The target is a phasin family protein from Hufsiella arboris.

Target sequence: MAILNVSDLLNTMLGAAKESAAEKWPVMKDLATLSFKNISQNLVQIELMKLKGTITEEQSKLLIEMQKNAFKMMLLAQETVGLLIVEHTLNAALDAVRAVVNTAVGWTII

Starting binder sequence: ESLESLSPEDLEEIFKNFIEEGIVAYKKYGKEAWKKFVELIEKDLGIEDEKFKELIKKAEEELFSQ

Here is the predicted structure of the unmutated complex.
Amino acid sequence: MAILNVSDLLNTMLGAAKESAAEKWPVMKDLATLSFKNISQNLVQIELMKLKGTITEEQSKLLIEMQKNAFKMMLLAQETVGLLIVEHTLNAALDAVRAVVNTAVGWTII
Amino acid sequence: ESLESLSPEDLEEIFKNFIEEGIVAYKKYGKEAWKKFVELIEKDLGIEDEKFKELIKKAEEELFSQ
């Protein structure tokens, strides 16, 4: 079983994202929550694949880049916020879980 | 780096997570958002992967049958 927990990752990311997005959070909340849930699920999956020995560090980083791009696409498609706020919000969320994720996986993937 | 060396089971799980996000984009913003989402994943992965195409086709059948 993976050490990472989807709900714990999601709630931690949401807290940091809300603080970073400030007055824009209400218009970002629903899509950001969806995307952060999917990011959380994929982080747990990366840990599981690492434990099985079926994924490399480089593949893990590729999946993380895909998730970051998907987040940006989703939030920008809403046309309510610009790229700078979207990137700052994503980075705040990832910063909030960076230590627990990288420690659990054993690689610096975020 | 290519994801194609992952097992079929691992690839399916990863693609399902992405597909679920795309389905919500379609329901909220319509077919053009879905197309952009699929395009983003194919472009970033460089994937000609049959499993991904199968999952996309299945998702489209579900979306368009409602």

All structures and outcomes here come from computer prediction rather than measurement, and real binding may differ.

## Design 1

The binder's Asp10 forms a salt bridge with target Lys52, hydrogen-bonds to Thr54 and touches Met49. Binder Ala25 rests on target Met74, and binder Leu45 on target Met66. What happens with Asp10Lys, Ala25Val and Leu45His together?

Computed binding goes down, and the binder cannot be placed reliably. Lysine at position 10 would face another positive charge, a plausible cause, but any of the substitutions could contribute. The starting design remains the running best.

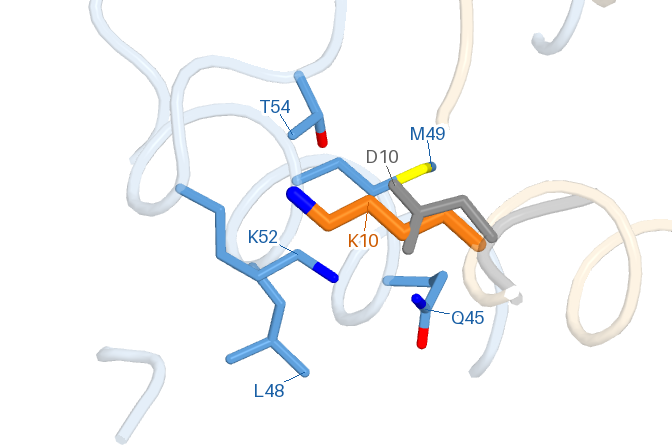
Asp10Lys overlaid on the starting pose near target Met49, Lys52 and Thr54, with the old side chain gray, the new one orange and target residues blue. Each close-up shows one of several predicted models, with close polar atoms joined by dashes; the discussion ignores those that don't recur across predictions.

## Design 2

Binder Ser5 hydrogen-bonds to target Gln59, Ile14 lies against the target's Gln45, Met49 and Leu63, and Ala25 meets its Met74. How does a design with Ser5Ile, Ile14Trp and Ala25Phe fare?

Its predicted affinity is lower, again without a trustworthy pose. Isoleucine lacks serine's hydroxyl, and the large rings may crowd sites that held smaller side chains, though these effects cannot be separated.

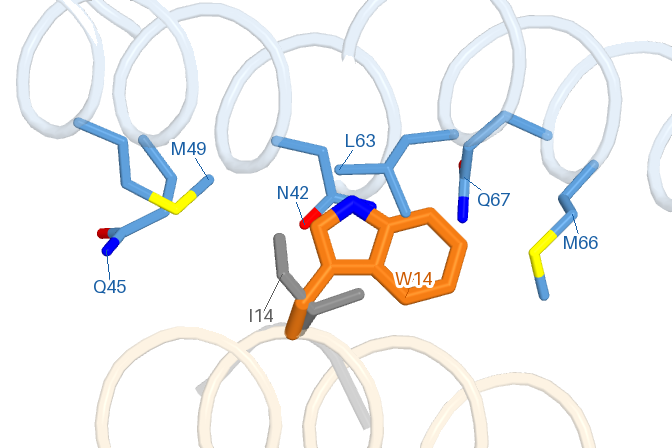
Ile14Trp near target Gln45, Met49 and Leu63.

## Design 3

Binder Glu13 leans on target Gln45. What does reversing its charge with Glu13Lys do?

Computed binding is about the same, so the substitution is not kept. Lys13 also touches target Gln45, while binder Glu1 loses contact with target Gln59. A neutral glutamine probably accepts either long side chain, whatever its charge.

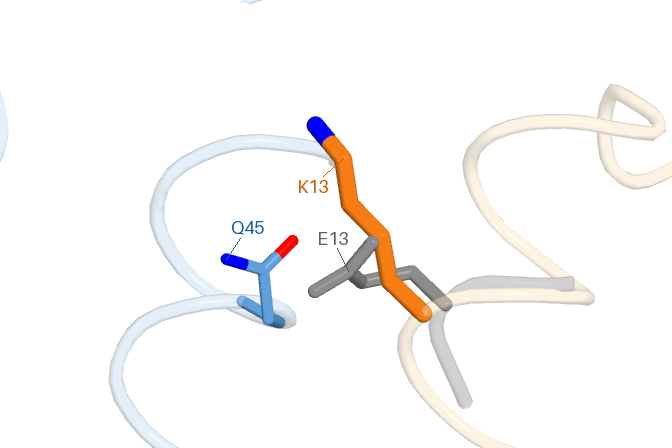
Glu13Lys beside target Gln45.

## Design 4

Binder Glu1 touches target Gln59 and the like-charged Glu58. Binder Tyr29 contacts target Leu31 and hydrogen-bonds to Gln78, and binder Asp44 hydrogen-bonds to target Asn69. What follows from Glu1Ser, Tyr29Phe and Asp44Glu?

Predicted affinity hardly moves, and the running best stands. Ser1 makes no lasting contact. Phe29 lacks the hydrogen bond but touches the target's Leu31, Ala77 and Gln78, while Glu44 keeps its bond to target Asn69 and reaches Met66. Gains and losses may cancel, or each may be small.

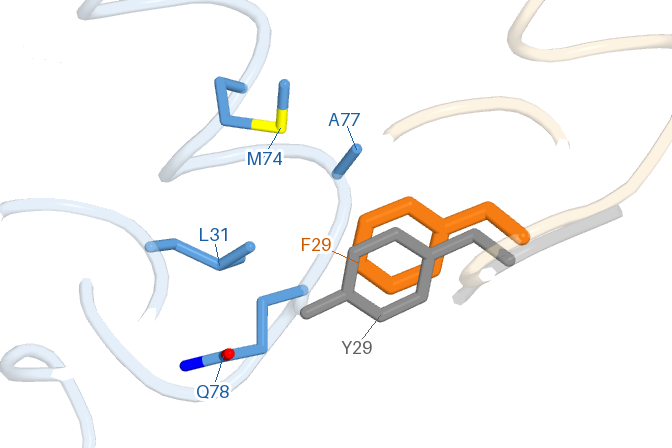
Tyr29Phe among target Leu31, Met74, Ala77 and Gln78.

## Design 5

Glu21, in the binder's first helix, hydrogen-bonds to target Ser35 and Asn38 and lies against Leu34 and Met74. What is the effect of Glu21Leu?

Computed binding goes up, making this the running best. Leu21 sits against target Asn38 and Met74. Binder Asn17 gains a backbone hydrogen bond with target Asn38, and binder Val24 reaches target Met74. Burying a charge in this partly oily patch probably costs more than glutamate's hydrogen bonds repay.

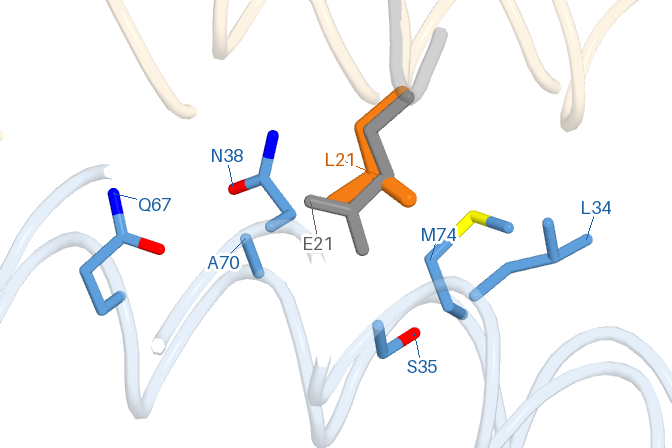
Glu21Leu near target Leu34, Ser35, Asn38 and Met74.

## Design 6

Binder Ala25 touches target Met74, while binder Tyr29 contacts the target's Leu31, Ala77 and Gln78, hydrogen-bonding to the last. Where do Ala25Pro and Tyr29Leu take the prediction?

Predicted affinity is lower, and both are dropped. Pro25 still touches target Met74, but Leu29 loses target Leu31 and the hydrogen bond. A new salt bridge from binder Lys28 to target Asp30 does not compensate. Proline may strain the helix, and leucine may cover less surface than a ring.

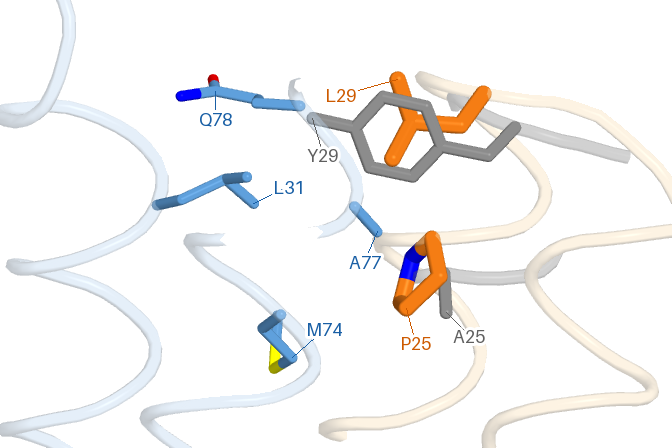
Ala25Pro and Tyr29Leu near target Leu31, Met74, Ala77 and Gln78.

## Design 7

Binder Val24 rests on target Met74, and binder Lys36, in the second helix, has no consistent partner on the target. What comes of Val24Leu with Lys36Arg?

Computed binding is essentially unchanged, and neither is retained. Leu24 touches target Leu34 instead, and Arg36 only grazes target Met73. Binder Leu40 picks up target Ala70 as binder Lys28 loses target Leu31, which looks like an even trade.

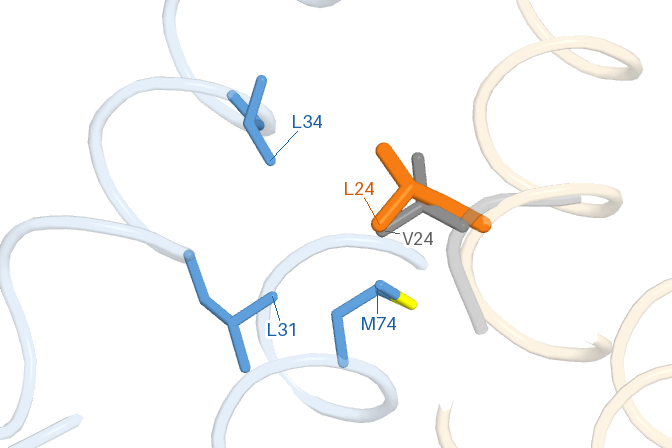
Val24Leu near target Leu31, Leu34 and Met74.

## Design 8

With binder Val24 on target Met74 and binder Phe37 on target Ala70 and Met73, what do Val24Tyr and Phe37Tyr do?

Predicted affinity stays level, leaving the running best in place. Tyr24 spans the target's Leu31, Leu34 and Met74, Tyr37 adds target Met74, and binder Glu20 forms a salt bridge with target Lys37. However, binder Lys28 and Tyr29 both lose target Leu31, and binder Asn17 loses its backbone hydrogen bond. The new contacts seem to come at the expense of old ones.

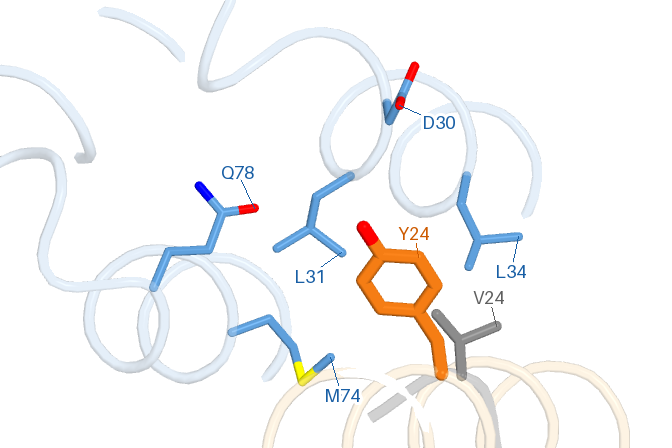
Val24Tyr near target Leu31, Leu34 and Met74.

## Design 9

In the running best, binder Glu1 only brushes target Glu58 and Leu62, and the binder's loop residue Ile47 has no steady contact with the target. How do Glu1Gln and Ile47Val affect the design?

Computed binding goes up, and both are carried forward. Gln1 brushes the same residues and Val47 still has no regular partner, so the contacts do not explain the gain. Removing a negative charge near target Glu58 could help, although serine there brought no net gain in design 4.

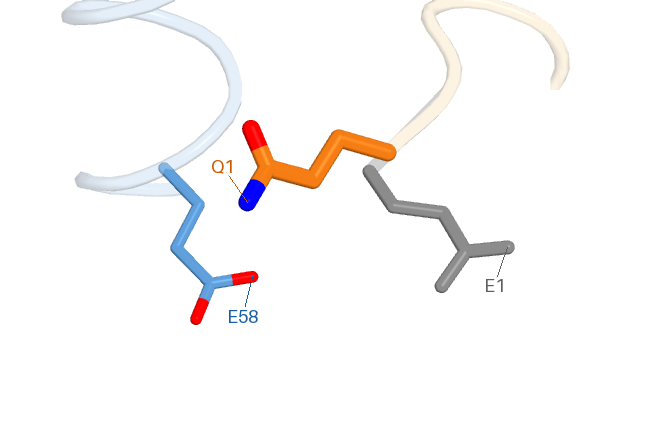
Glu1Gln beside target Glu58.

## Design 10

Binder Tyr29 now lies against the target's Leu31, Ala77 and Gln78 without a steady hydrogen bond. What does Tyr29Phe do on its own?

Predicted affinity is higher, giving a new running best. Phe29 keeps the same neighbors, and binder Leu6 gains target Gln59. An unpaired hydroxyl may be a burden against this largely nonpolar surface. In design 4, the same substitution had different companions and removed a hydrogen bond, which may be why no gain showed.

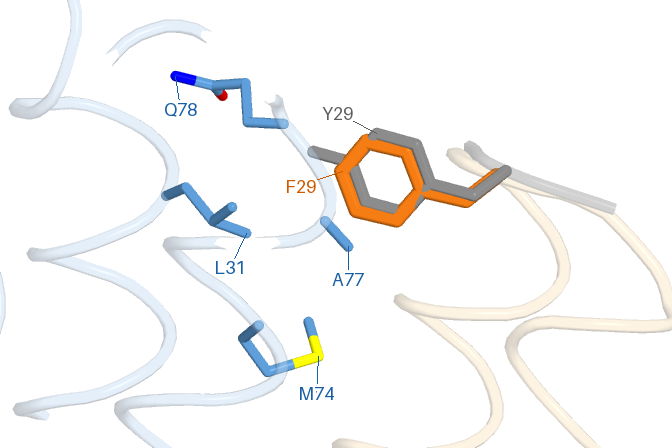
Tyr29Phe among target Leu31, Met74, Ala77 and Gln78.

## Design 11

Binder Asp10 still pairs with target Lys52, hydrogen-bonds to Thr54 and touches Met49. What is the result of Asp10Trp alone?

Computed binding goes down sharply, no dependable pose emerges, and aspartate stays. Tryptophan cannot form the salt bridge and needs much more room. Together with design 1, this suggests that a small acidic side chain here anchors the binder.

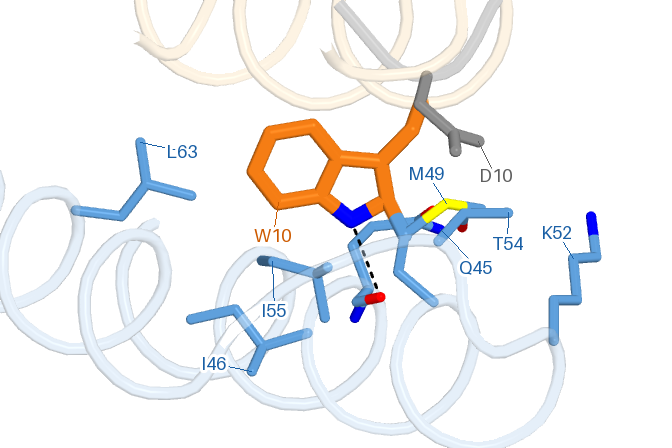
Asp10Trp near target Met49, Lys52, Thr54 and Ile55.

## Design 12

Glu48 sits in a binder loop and makes no sustained contact with the target. Does Glu48Ser matter?

It does: predicted affinity is lower, so glutamate is retained. Ser48 makes no sustained contact either, leaving the result unexplained by the interface. An effect on the binder's own shape or overall charge is possible.

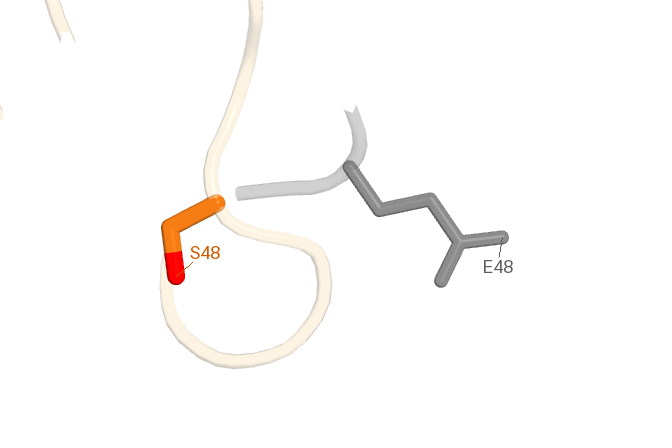
Glu48Ser, with the earlier binder overlaid on the new pose and no target residue near enough to draw.

## Design 13

Binder Pro8 has no regular target contact. In the binder's second helix, Asp44 hydrogen-bonds to target Asn69, and both it and Leu45 touch target Met66. What happens with Pro8Met, Asp44Glu and Leu45Ser?

Computed binding goes up, and all three enter the running best. Met8 has no steady partner, Ser45 still touches target Met66, and Glu44 keeps the old contacts while also lying against target Asn69. Binder Leu3, Glu13 and Phe18 gain target Met66, Gln45 and Leu63, respectively. The binder may settle more snugly, but no single substitution can be credited, and Asp44Glu was also part of the neutral design 4.

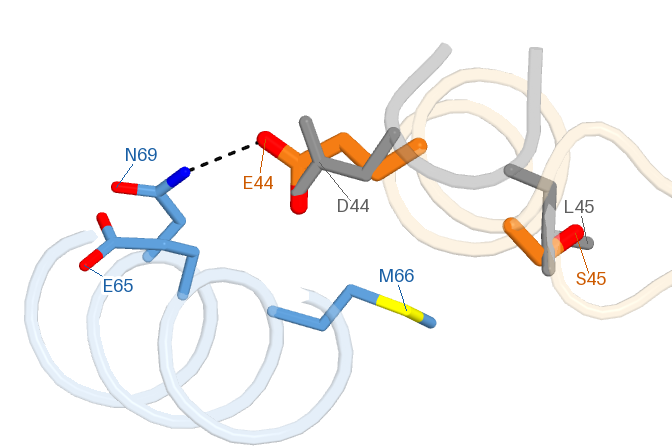
Asp44Glu and Leu45Ser near target Glu65, Met66 and Asn69.

## Design 14

Binder Lys36 now makes glancing contact with target Met73. How does Lys36Asn compare?

There is no clear change in predicted affinity, and lysine stays. Asn36 touches target Met73 just as lightly. As arginine also suggested, this position seems too peripheral to be selective.

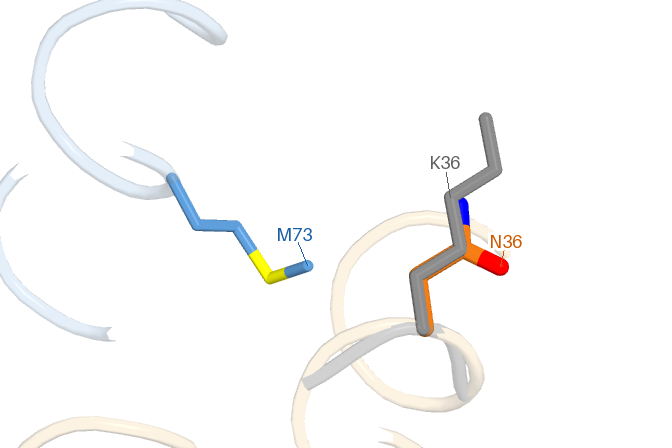
Lys36Asn near target Met73.

## Design 15

Binder Leu21 is nestled against target Asn38 and Met74. What does its isomer do, in Leu21Ile?

Computed binding holds steady, so the running best keeps leucine. Ile21 retains both contacts and adds target Leu34. The site appears to care more about nonpolar character than about where the side chain branches.

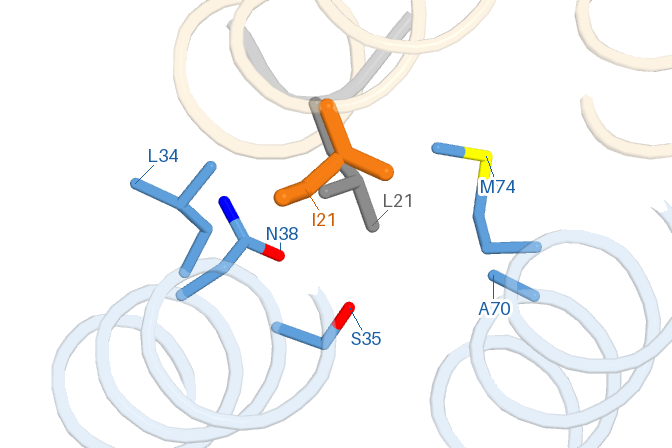
Leu21Ile near target Leu34, Asn38 and Met74.

## Design 16

Binder Asp10 engages the target's Met49, Lys52 and Thr54, and binder Leu21 its Asn38 and Met74. What is the outcome of Asp10Trp with Leu21Gly?

Predicted affinity is far lower, with no reliable placement of the binder, and the pair is discarded. Glycine removes a nonpolar side chain and tends to loosen helices, but Asp10Trp alone caused a large drop in design 11, so glycine's share is unknown.

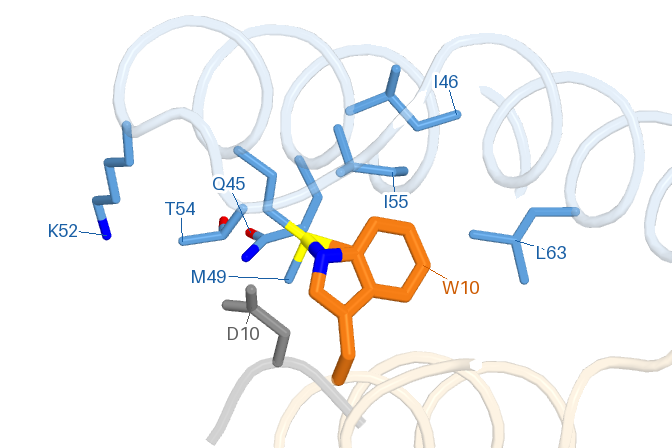
Asp10Trp near target Met49, Lys52, Thr54 and Ile55.

## Design 17

Binder Glu13 touches target Gln45, as it did at the start. What does Glu13Lys do in the current running best?

Computed binding is much as before, and the substitution is left out. Lys13 preserves the contact with target Gln45, supporting the idea that charge matters little here.

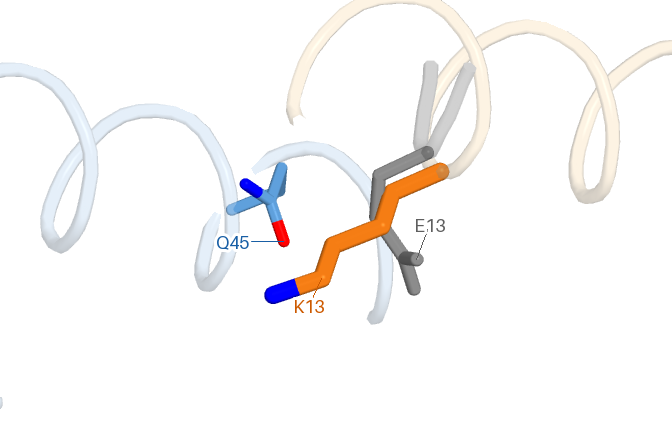
Glu13Lys beside target Gln45.

## Design 18

Binder Ile14 sits against target Met49 and Leu63, and binder Phe29 against the target's Leu31, Ala77 and Gln78. How does a design with Ile14Leu and Phe29Tyr fare?

Its predicted affinity is lower, and neither substitution is kept. Leu14 holds its contacts and adds target Asn42, while Tyr29 loses target Leu31. Restoring the hydroxyl is a likely contributor, given design 10, though Ile14Leu may also play a part.

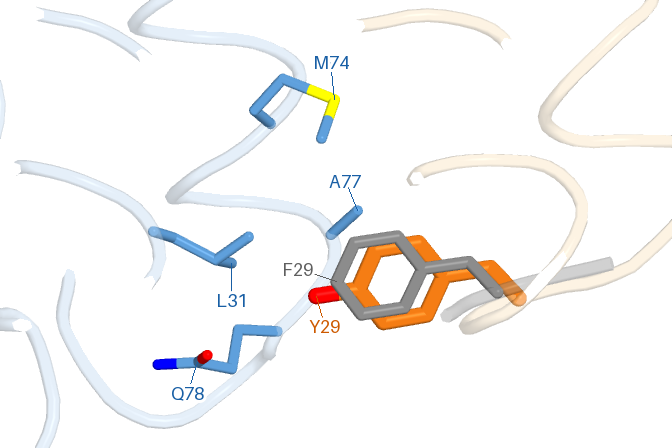
Phe29Tyr among target Leu31, Met74, Ala77 and Gln78.

## The final design

The overall best is design 13, which carries Glu1Gln, Pro8Met, Glu21Leu, Tyr29Phe, Asp44Glu, Leu45Ser and Ile47Val. Its predicted affinity is far higher than that of the starting design, and its interface is modelled with confidence.

Final binder sequence: QSLESLSMEDLEEIFKNFIELGIVAYKKFGKEAWKKFVELIEKESGVEDEKFKELIKKAEEELFSQ

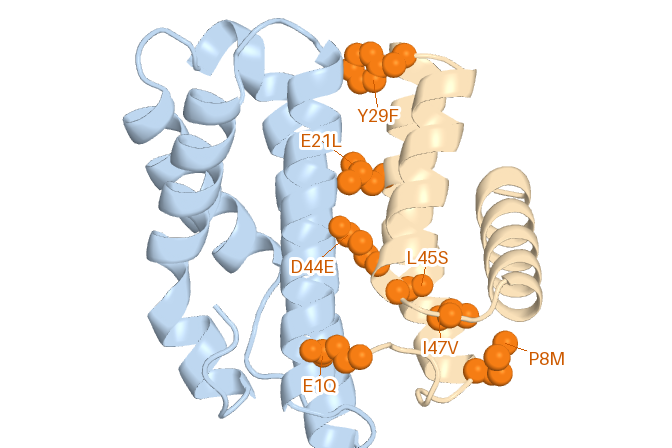
The final complex, with the target pale blue, the binder pale orange and the side chains that differ from the start as orange spheres.

## What this target wants from a binder

The predictions favor a small acidic residue at binder position 10, facing target Lys52 and Thr54. They also favor nonpolar side chains along the same helix: leucine or isoleucine at 21, against target Met74, and phenylalanine at 29, against target Leu31 and Ala77. Positions 10, 21 and 29 have the clearest evidence, since each was changed alone.

In the final model, binder Leu3, Ile14, Phe18, Phe37 and Leu40 cover a nonpolar stretch that includes the target's Met49, Leu63, Met66 and Met73. Binder Ser5, Asn17 and Glu44 add hydrogen bonds to target Gln59, Asn42 and Asn69, respectively. None of these was tested alone. Binder positions 13, 24 and 36 tolerate the alternatives tried, with no predicted gain.

The predictions argue against tryptophan, and probably lysine, at binder position 10, against glutamate at 21 and, for reasons the contacts do not reveal, against serine at 48. Replacing binder Ile14 or Ala25 also calls for caution: every design that does so has lower computed binding, though always alongside other substitutions.